The target is a BrnT family toxin from Gammaproteobacteria.

Target sequence: MPISYDENKRLANIEKHGIDFIGSQVIFDNPMITQVDGRVYYGEERLQSYGILGNRVVFMVWTDREKPHIISIRPTDKQETAKFIKAIYG

Starting nanobody, numbered sequentially rather than by an antibody scheme: EVQLVESGGGLVQPGGSLTLSCAASGFTFLSSIDAWYRQAPGKKRELVAAIRTSGRREYMDSVKGRFTISRDNAKNSVYLQMNSLRAEDTAVYYCARALSMAGPYDSWGQGTLVTVSS

Folding the sequences together gives this model.
Amino acid sequence: MPISYDENKRLANIEKHGIDFIGSQVIFDNPMITQVDGRVYYGEERLQSYGILGNRVVFMVWTDREKPHIISIRPTDKQETAKFIKAIYG
Amino acid sequence: EVQLVESGGGLVQPGGSLTLSCAASGFTFLSSIDAWYRQAPGKKRELVAAIRTSGRREYMDSVKGRFTISRDNAKNSVYLQMNSLRAEDTAVYYCARALSMAGPYDSWGQGTLVTVSS
């Protein structure tokens, strides 16, 4: 699934979280738990998703444009990870 | 385990309307995609309409302007409003859910028959 992003936000995300948006499109190929965020990003509703990137659970903020537009991706903490695994795999 | 139950199928004349419903029962999480598929005898199952968590909708070309997919999160239900029905819409209609944005679909209903005939 092709994605879009702001290059400055991509670089900031690498600096802050060690996660590059490039290659993150695989998150959309795996189970996700998504909620609509009440905050607005350039007039669009943000989405908050827990998902899988490689061998880790991540939390992604994005908007559902023609291409998914990635805003941020961070690792989950222990409690978030356990909650996601239980919710998806039981 | 999620179970999907379709309802609202039946016999209808050409030009008529039907509303299909898909209710999820059991413990469920928000899906990334909800969809309606249909299959006529001797034909491949085909995508009719899909709705994503964001509310973005997609339709097959032959049903655009006639069918509307909608979702009611409070009732954990998905609907297909079918208007201006044609004989070629005759099929078993299935609802489906996917946890991922790219599929595969993880849950399928048993189907509801729609017959469009004079």
């Amino acid at each position: 699934m092709p994605i879009s992003y702001d290059e400055n936000k991509r670089l900031a995300n690498i600096e802050k979280h060690g996660i590059d948006f490039i290659g993150s499109q695989v998150i959309f190929d795996n189970p996700m738990i998504t909620q609509v965020d009440g905050r607005v990003y350039y007039g669009e509703e943000r989405l908050q998703s827990y998902g899988i990137l490689g061998n880790r659970v991540v939390f992604m903020v994005w908007t559902d444009r023609e291409k998914p537009h990635i805003i941020s991706i961070r690792p989950t903490d222990k409690q978030e990870t356990a909650k996601f695994i239980k919710a998806i795999y039981g | 385990e999620v179970q999907l139950v379709e309802s609202g199928g039946g016999l209808v004349q050409p030009g008529g309307s039907l509303t299909l419903s898909c209710a999820a029962s059991g413990f469920t999480f928000l899906s990334s995609i909800d969809a309606w598929y249909r299959q006529a005898p001797g034909k491949k199952r085909e995508l009719v309409a899909a709705i994503r968590t964001s509310g973005r909708r997609e339709y097959m070309d032959s049903v655009k302007g006639r069918f509307t997919i909608s979702r009611d999160n409070a009732k954990n239900s998905v609907y297909l409003q079918m208007n201006s029905l044609r004989a070629e819409d005759t099929a078993v209609y299935y609802c489906a859910r996917a946890l991922s944005m790219a599929g595969p679909y993880d849950s399928w209903g048993q189907g509801t028959l729609v017959t469009v005939s004079s």

Every structure and binding effect described here is computed, not measured.

## Trial 1: Arg56Glu

Arg56, in the binder's CDR2, only grazes the target's Asp64, Arg65 and Glu66. Arg56Glu is predicted to leave the nanobody a far weaker binder, so the starting design remains the parent, the design on which the next swap is made. The variant cannot be placed reliably on the target. Reversing the charge beside two acidic residues probably introduces repulsion, which needs no close contact.

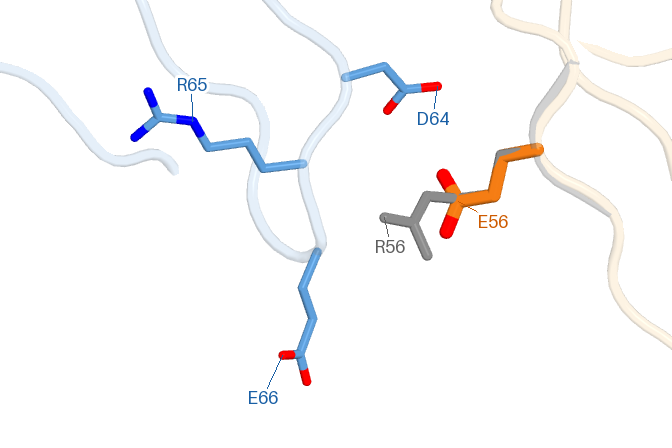
Arg56Glu laid onto the parent's pose, with the old side chain in gray, the new one in orange, and target Asp64, Arg65 and Glu66 in blue. Here and below, any dashes link polar atoms that lie close in one sampled model; the discussion ignores those that don't recur across predictions.

## Trial 2: Gly103Ile

Gly103, in CDR3, just brushes the target's Asp29. If Gly103Ile is tested, it should come out far behind the parent. No convincing complex emerges. There may be no room for a branched side chain, or the loop may need backbone angles that come easily only to glycine.

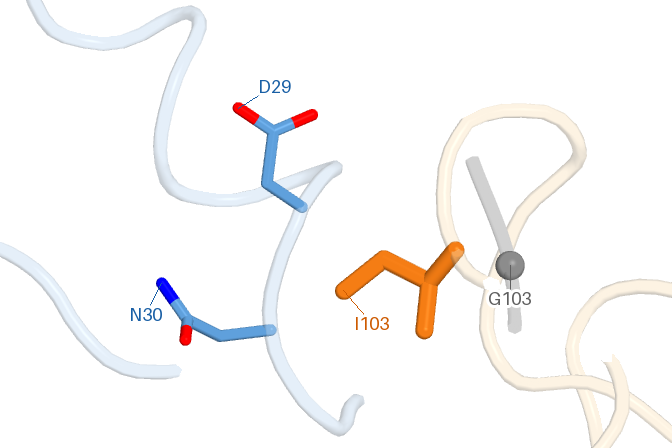
Gly103Ile superimposed on the parent's pose, with target Asp29 and Asn30.

## Trial 3: Ala102Trp

Ala102, in CDR3, rests against the target's Asp29 and shares a backbone hydrogen bond with its Phe28. By the model's reckoning, the Ala102Trp variant is a far stronger binder than the parent, and it takes over that role.

Tryptophan keeps the hydrogen bond and spreads across target Met1, Gln25, Phe28, Asp29 and Pro68, while the binder's Met101 gives up its contact with Met1. The likely gain is that the broad indole ring buries surface that a methyl group cannot reach.

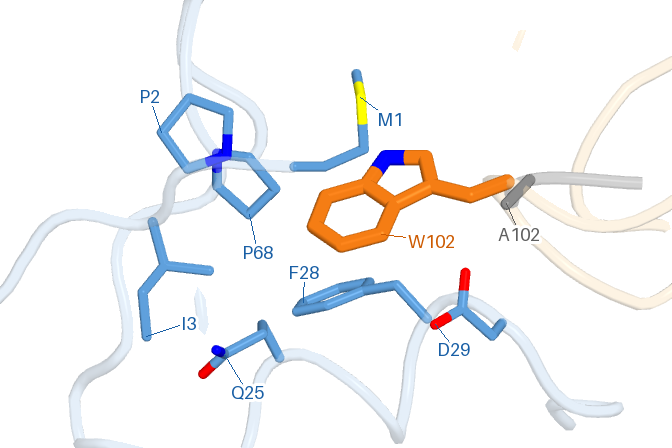
Ala102Trp among target residues including Met1, Gln25, Phe28, Asp29 and Pro68.

## Trial 4: Met101Leu

Next door in CDR3, Met101 now lies against target Phe28, Met32 and Trp62, with its own backbone hydrogen bond to Phe28. Met101Leu is expected to weaken binding greatly and is dropped. The model finds no dependable binding mode. Leucine is also hydrophobic and similar in size, so I suspect shape: its forked end may not fit where the slender methionine does.

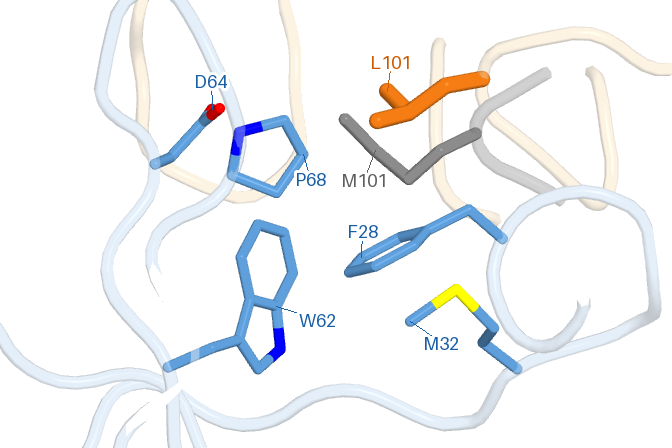
Met101Leu on the parent's pose, near target Phe28, Met32 and Trp62.

## Trial 5: Met101Pro

Proline now replaces the same methionine, with its hydrophobic contacts and backbone bond to target Phe28. Put to the test, Met101Pro should fall far behind the parent. Its position on the target is unresolved. Proline has no amide hydrogen, restricts the backbone and has little reach, so it could disturb both the hydrogen bonding and the packing.

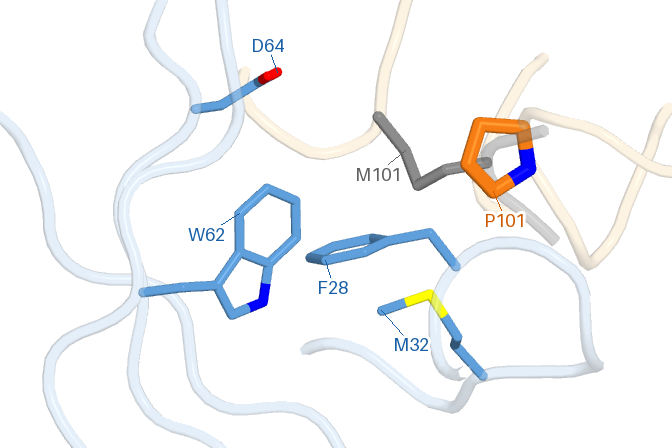
Met101Pro overlaid on the parent's pose, with target Phe28, Met32, Trp62 and Asp64.

## Trial 6: Phe29Leu

The binder's Phe29, in CDR1, leans on the target's Ile33 and Ala87. The model rates the Phe29Leu variant a stronger binder than the parent, and the swap is carried forward with Trp102.

In this structure leucine touches only Ala87, on a target helix. Losing a contact does not explain the gain, though a smaller hydrophobic side chain may settle here more comfortably.

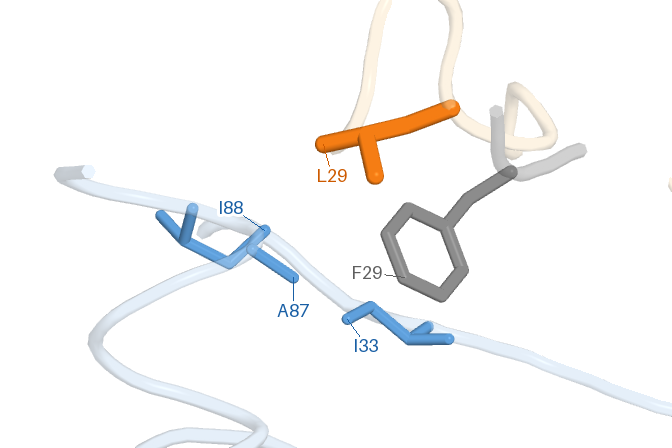
Phe29Leu beside target Ile33, Ala87 and Ile88.

## Trial 7: Trp102Tyr/Gly103Phe

In the parent's CDR3, Trp102 covers target Pro2, Gln25, Phe28, Asp29 and Pro68, while Gly103 skims Phe28 and Asp29. Trp102Tyr/Gly103Phe leaves a much weaker binder in the prediction, and neither swap is kept.

There is no trustworthy complex to inspect. Tyrosine offers less surface than tryptophan, and phenylalanine adds bulk where isoleucine already fared badly, but the two effects cannot be separated.

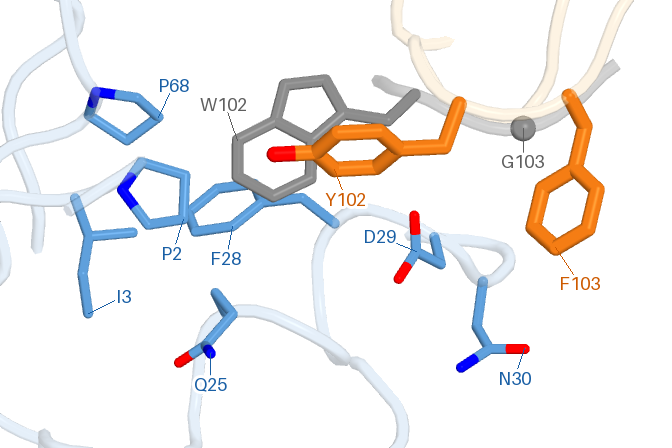
Trp102Tyr/Gly103Phe laid onto the parent's pose, with target residues including Pro2, Gln25, Phe28, Asp29 and Pro68.

## Trial 8: Met101Arg

This swap puts a positive charge where the binder's Met101 meets target Phe28, Met32 and Trp62. If tested, Met101Arg should trail the parent by a wide margin. The model settles on no clear pose. Arginine is long and flexible too, but burying its charged tip among nonpolar side chains would probably be costly.

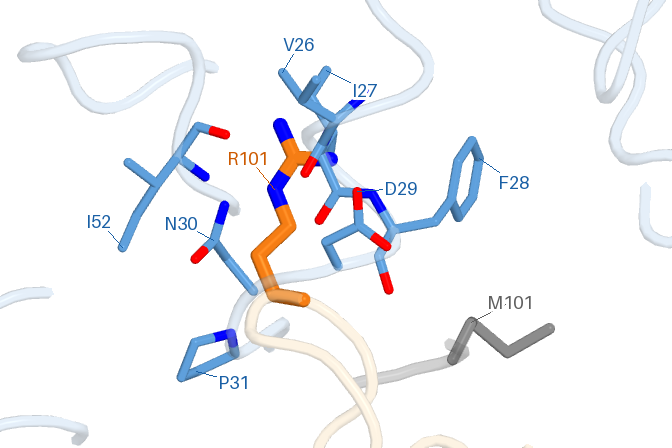
Met101Arg placed on the parent's pose, with target residues including Phe28, Asp29, Asn30 and Pro31.

## Trial 9: Gly103Ile

Gly103, lightly touching target Phe28 and Asp29, is again swapped for isoleucine, now in a binder carrying Leu29 and Trp102. By the model's reckoning, this variant binds far more weakly than the parent. Once more it has no reliable placement. The improvements elsewhere do not rescue it, which suggests a local need for glycine's small size or flexibility.

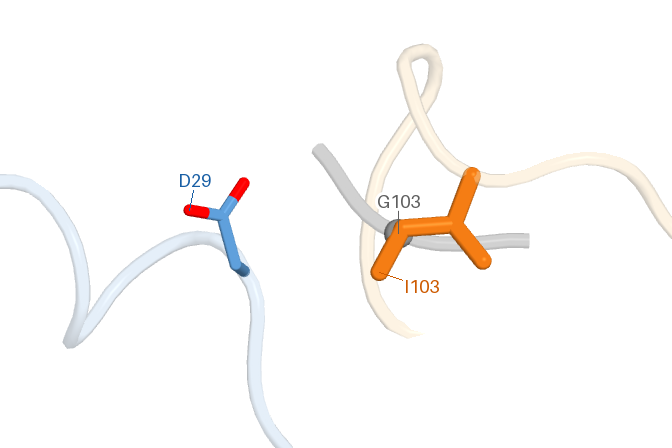
Gly103Ile superimposed on the current parent's pose, next to target Asp29.

## Trial 10: Ser100Gly

Ser100, in CDR3, sits against the target's Asn30. Ser100Gly is computed to make the nanobody a far weaker binder, and the parent stands. No well-defined complex is predicted. Besides removing a small contact, glycine may loosen a stretch of loop whose neighboring residues hydrogen-bond to the target's backbone.

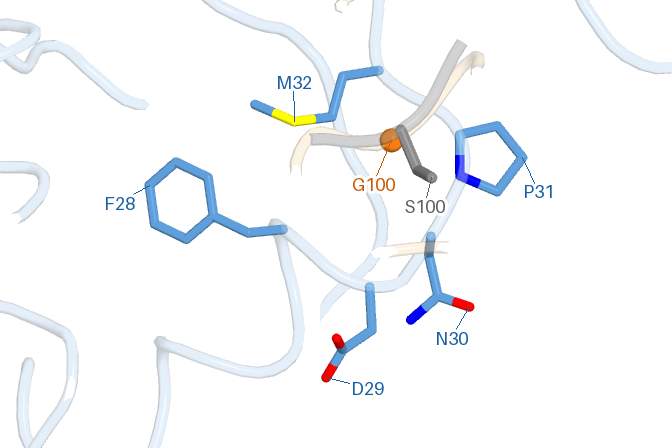
Ser100Gly alongside the target segment from Phe28 to Met32.

## Trial 11: Arg56Gln/Leu99Met

Arg56 in CDR2 lies at the fringe of target Asp64, Arg65 and Glu66. Leu99 in CDR3 presses on target Pro31 and makes a backbone hydrogen bond with Met32. In a test, Arg56Gln/Leu99Met should finish far behind the parent.

The pose is too uncertain to read contacts from. The cause could be the loss of positive charge near acidic residues, a poorer fit against Pro31, or both.

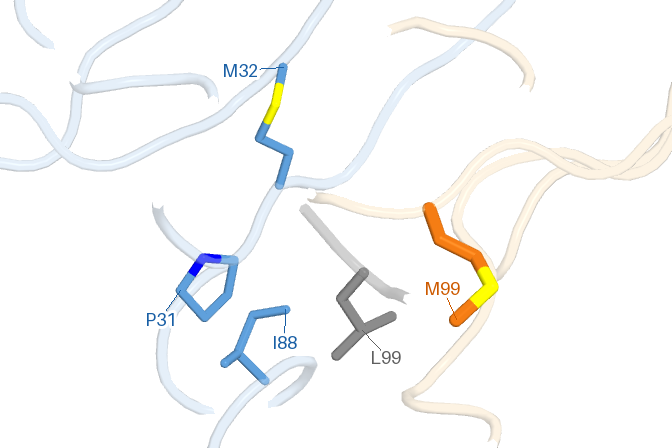
The Leu99Met swap, with target Pro31, Met32 and Ile88.

## Trial 12: Thr53Tyr/Ser54Gln

In CDR2, Thr53 contacts Thr34 on a target strand, while Ser54 nestles against target Leu47 and Asp64 and hydrogen-bonds to the latter. The model judges Thr53Tyr/Ser54Gln a much weaker binder than the parent, and the pair is discarded.

Tyrosine still meets Thr34 and glutamine still bonds to Asp64, but the serine's packing is gone. Elsewhere, binder Arg56 gains a hydrogen bond to the Asp64 backbone, binder Ser100 reaches target Asp29, and binder Met101 loses target Trp62. The larger side chains may together shift how the nanobody sits, at the expense of that hydrophobic contact.

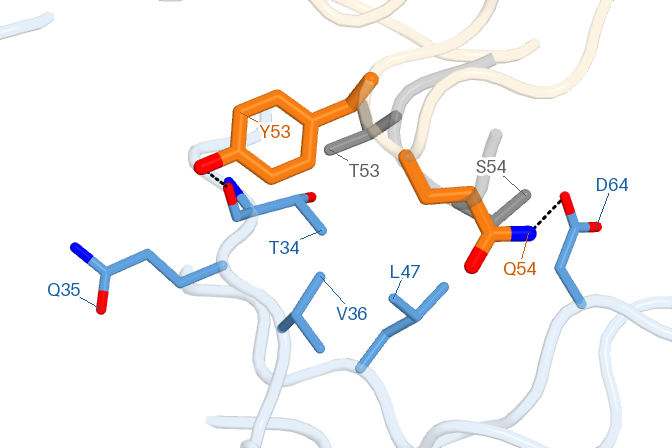
Thr53Tyr/Ser54Gln with target Thr34, Gln35, Val36, Leu47 and Asp64.

## Trial 13: Leu99Thr

Here the binder's Leu99, which lies on target Pro31 and bonds to the Met32 backbone, changes alone. Leu99Thr leaves predicted binding far weaker, so leucine stays. Threonine retains both interactions, and the contacts therefore do not account for the loss. A shorter, more polar side chain may simply cover the proline ring less well.

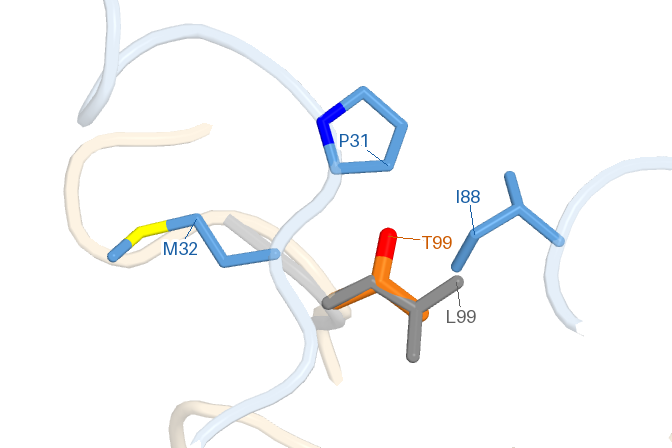
Leu99Thr near target Pro31, Met32 and Ile88.

## Trial 14: Thr53Val/Ser100Arg

Thr53 in CDR2 touches target Thr34, and Ser100 in CDR3 touches target Asn30. If Thr53Val/Ser100Arg is tested, it should come out ahead of the parent, and both swaps are carried forward.

Valine, nearly the same shape as threonine, keeps the Thr34 contact. Arginine runs along target Asp29, Asn30 and Pro31 and hydrogen-bonds to the backbone of Asp29. Those additions make arginine the tempting explanation, but neither swap is tried alone, so the credit belongs to the pair.

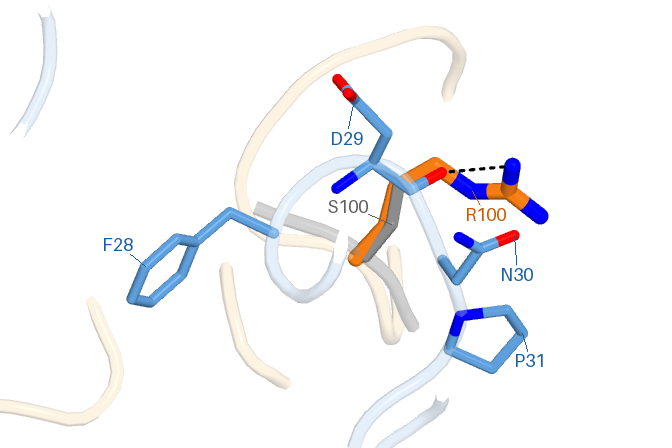
The Ser100Arg swap, with target Phe28, Asp29, Asn30 and Pro31.

## Trial 15: Met101Tyr

In the new parent, Met101 lies against target Phe28 and Trp62 and keeps its backbone bond to Phe28. As the model sees it, Met101Tyr binds far more weakly than the parent and is set aside.

Tyrosine preserves those interactions, reaches target Asp64 and Pro68, and even hydrogen-bonds to Asp64. However, the binder's Arg52 loses its salt bridge to Asp64, and its Trp102 loses target Pro2 and Gln25. The ring seems to win its contacts by disrupting more valuable ones.

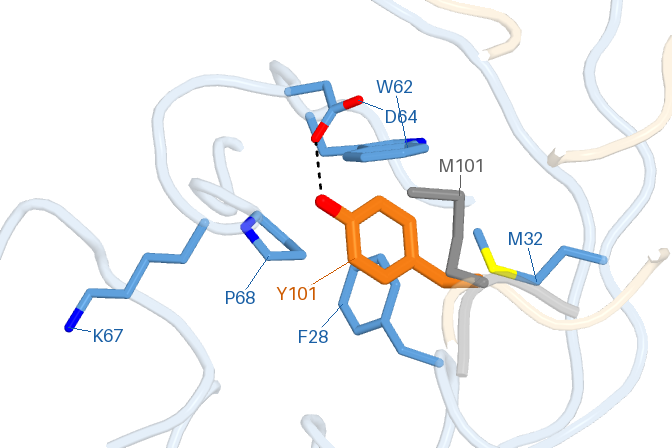
Met101Tyr among target residues including Phe28, Trp62, Asp64 and Pro68.

## Trial 16: Met101Ile

Isoleucine replaces the same methionine against target Phe28 and Trp62. Met101Ile is predicted to leave the nanobody about as good a binder as before, so the parent is retained.

Isoleucine keeps both aromatic contacts and the backbone bond, although binder Arg56 slips off target Asp64. Since its isomer leucine did so poorly in an earlier parent, hydrophobicity alone seems insufficient, and where the side chain branches may matter.

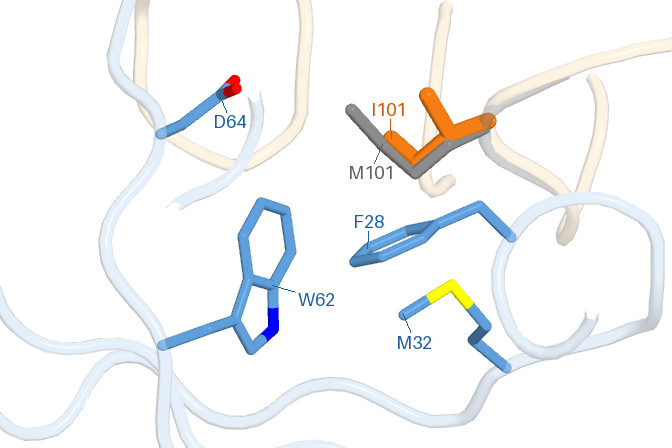
Met101Ile with target Phe28, Met32, Trp62 and Asp64.

## The resulting design

The best design is that of trial 14. It carries Phe29Leu/Thr53Val/Ser100Arg/Ala102Trp and is predicted to bind far more strongly than the start, through a confidently modelled interface.

Final sequence: EVQLVESGGGLVQPGGSLTLSCAASGFTLLSSIDAWYRQAPGKKRELVAAIRVSGRREYMDSVKGRFTISRDNAKNSVYLQMNSLRAEDTAVYYCARALRMWGPYDSWGQGTLVTVSS

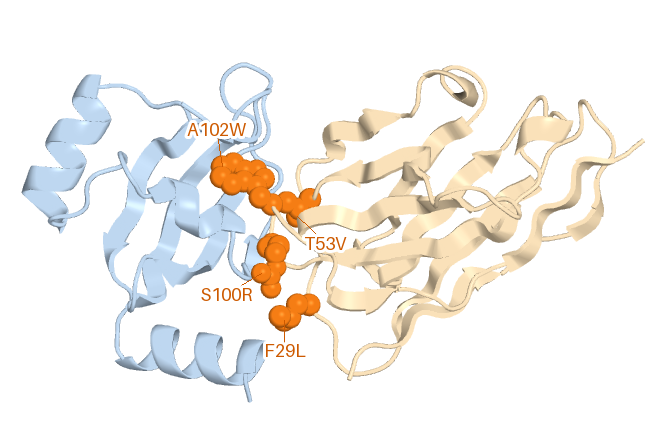
The whole final complex, with the target in pale blue, the binder in pale orange, and side chains that differ from the start as orange spheres.

## What this target wants

The predictions favor a CDR3 held by backbone hydrogen bonds, from binder position 99 to target Met32 and from positions 101 and 102 to target Phe28. Along that stretch they prefer leucine at 99, over target Pro31, and a broad aromatic at 102, where tryptophan gives the largest gain. Position 101 calls for a closely fitting hydrophobic side chain, methionine or isoleucine, against target Phe28 and Trp62. Arginine at 100 is favored together with valine at 53, and position 103 is best left as glycine.

In CDR2, the favored design gathers Arg52, Ser54 and Arg56 around target Asp64, supplying a salt bridge, a hydrogen bond and nearby positive charge. In CDR1, leucine is preferred to phenylalanine at 29, where it rests on target Ile33 in the final complex.

The predictions argue against negative charge at binder position 56, threonine at 99, glycine at 100, bulk at 103, and enlarging 53 and 54 together. At 101 they disfavor leucine, proline, arginine and tyrosine, the last a reminder that extra contacts may not pay when they cost the neighbors theirs.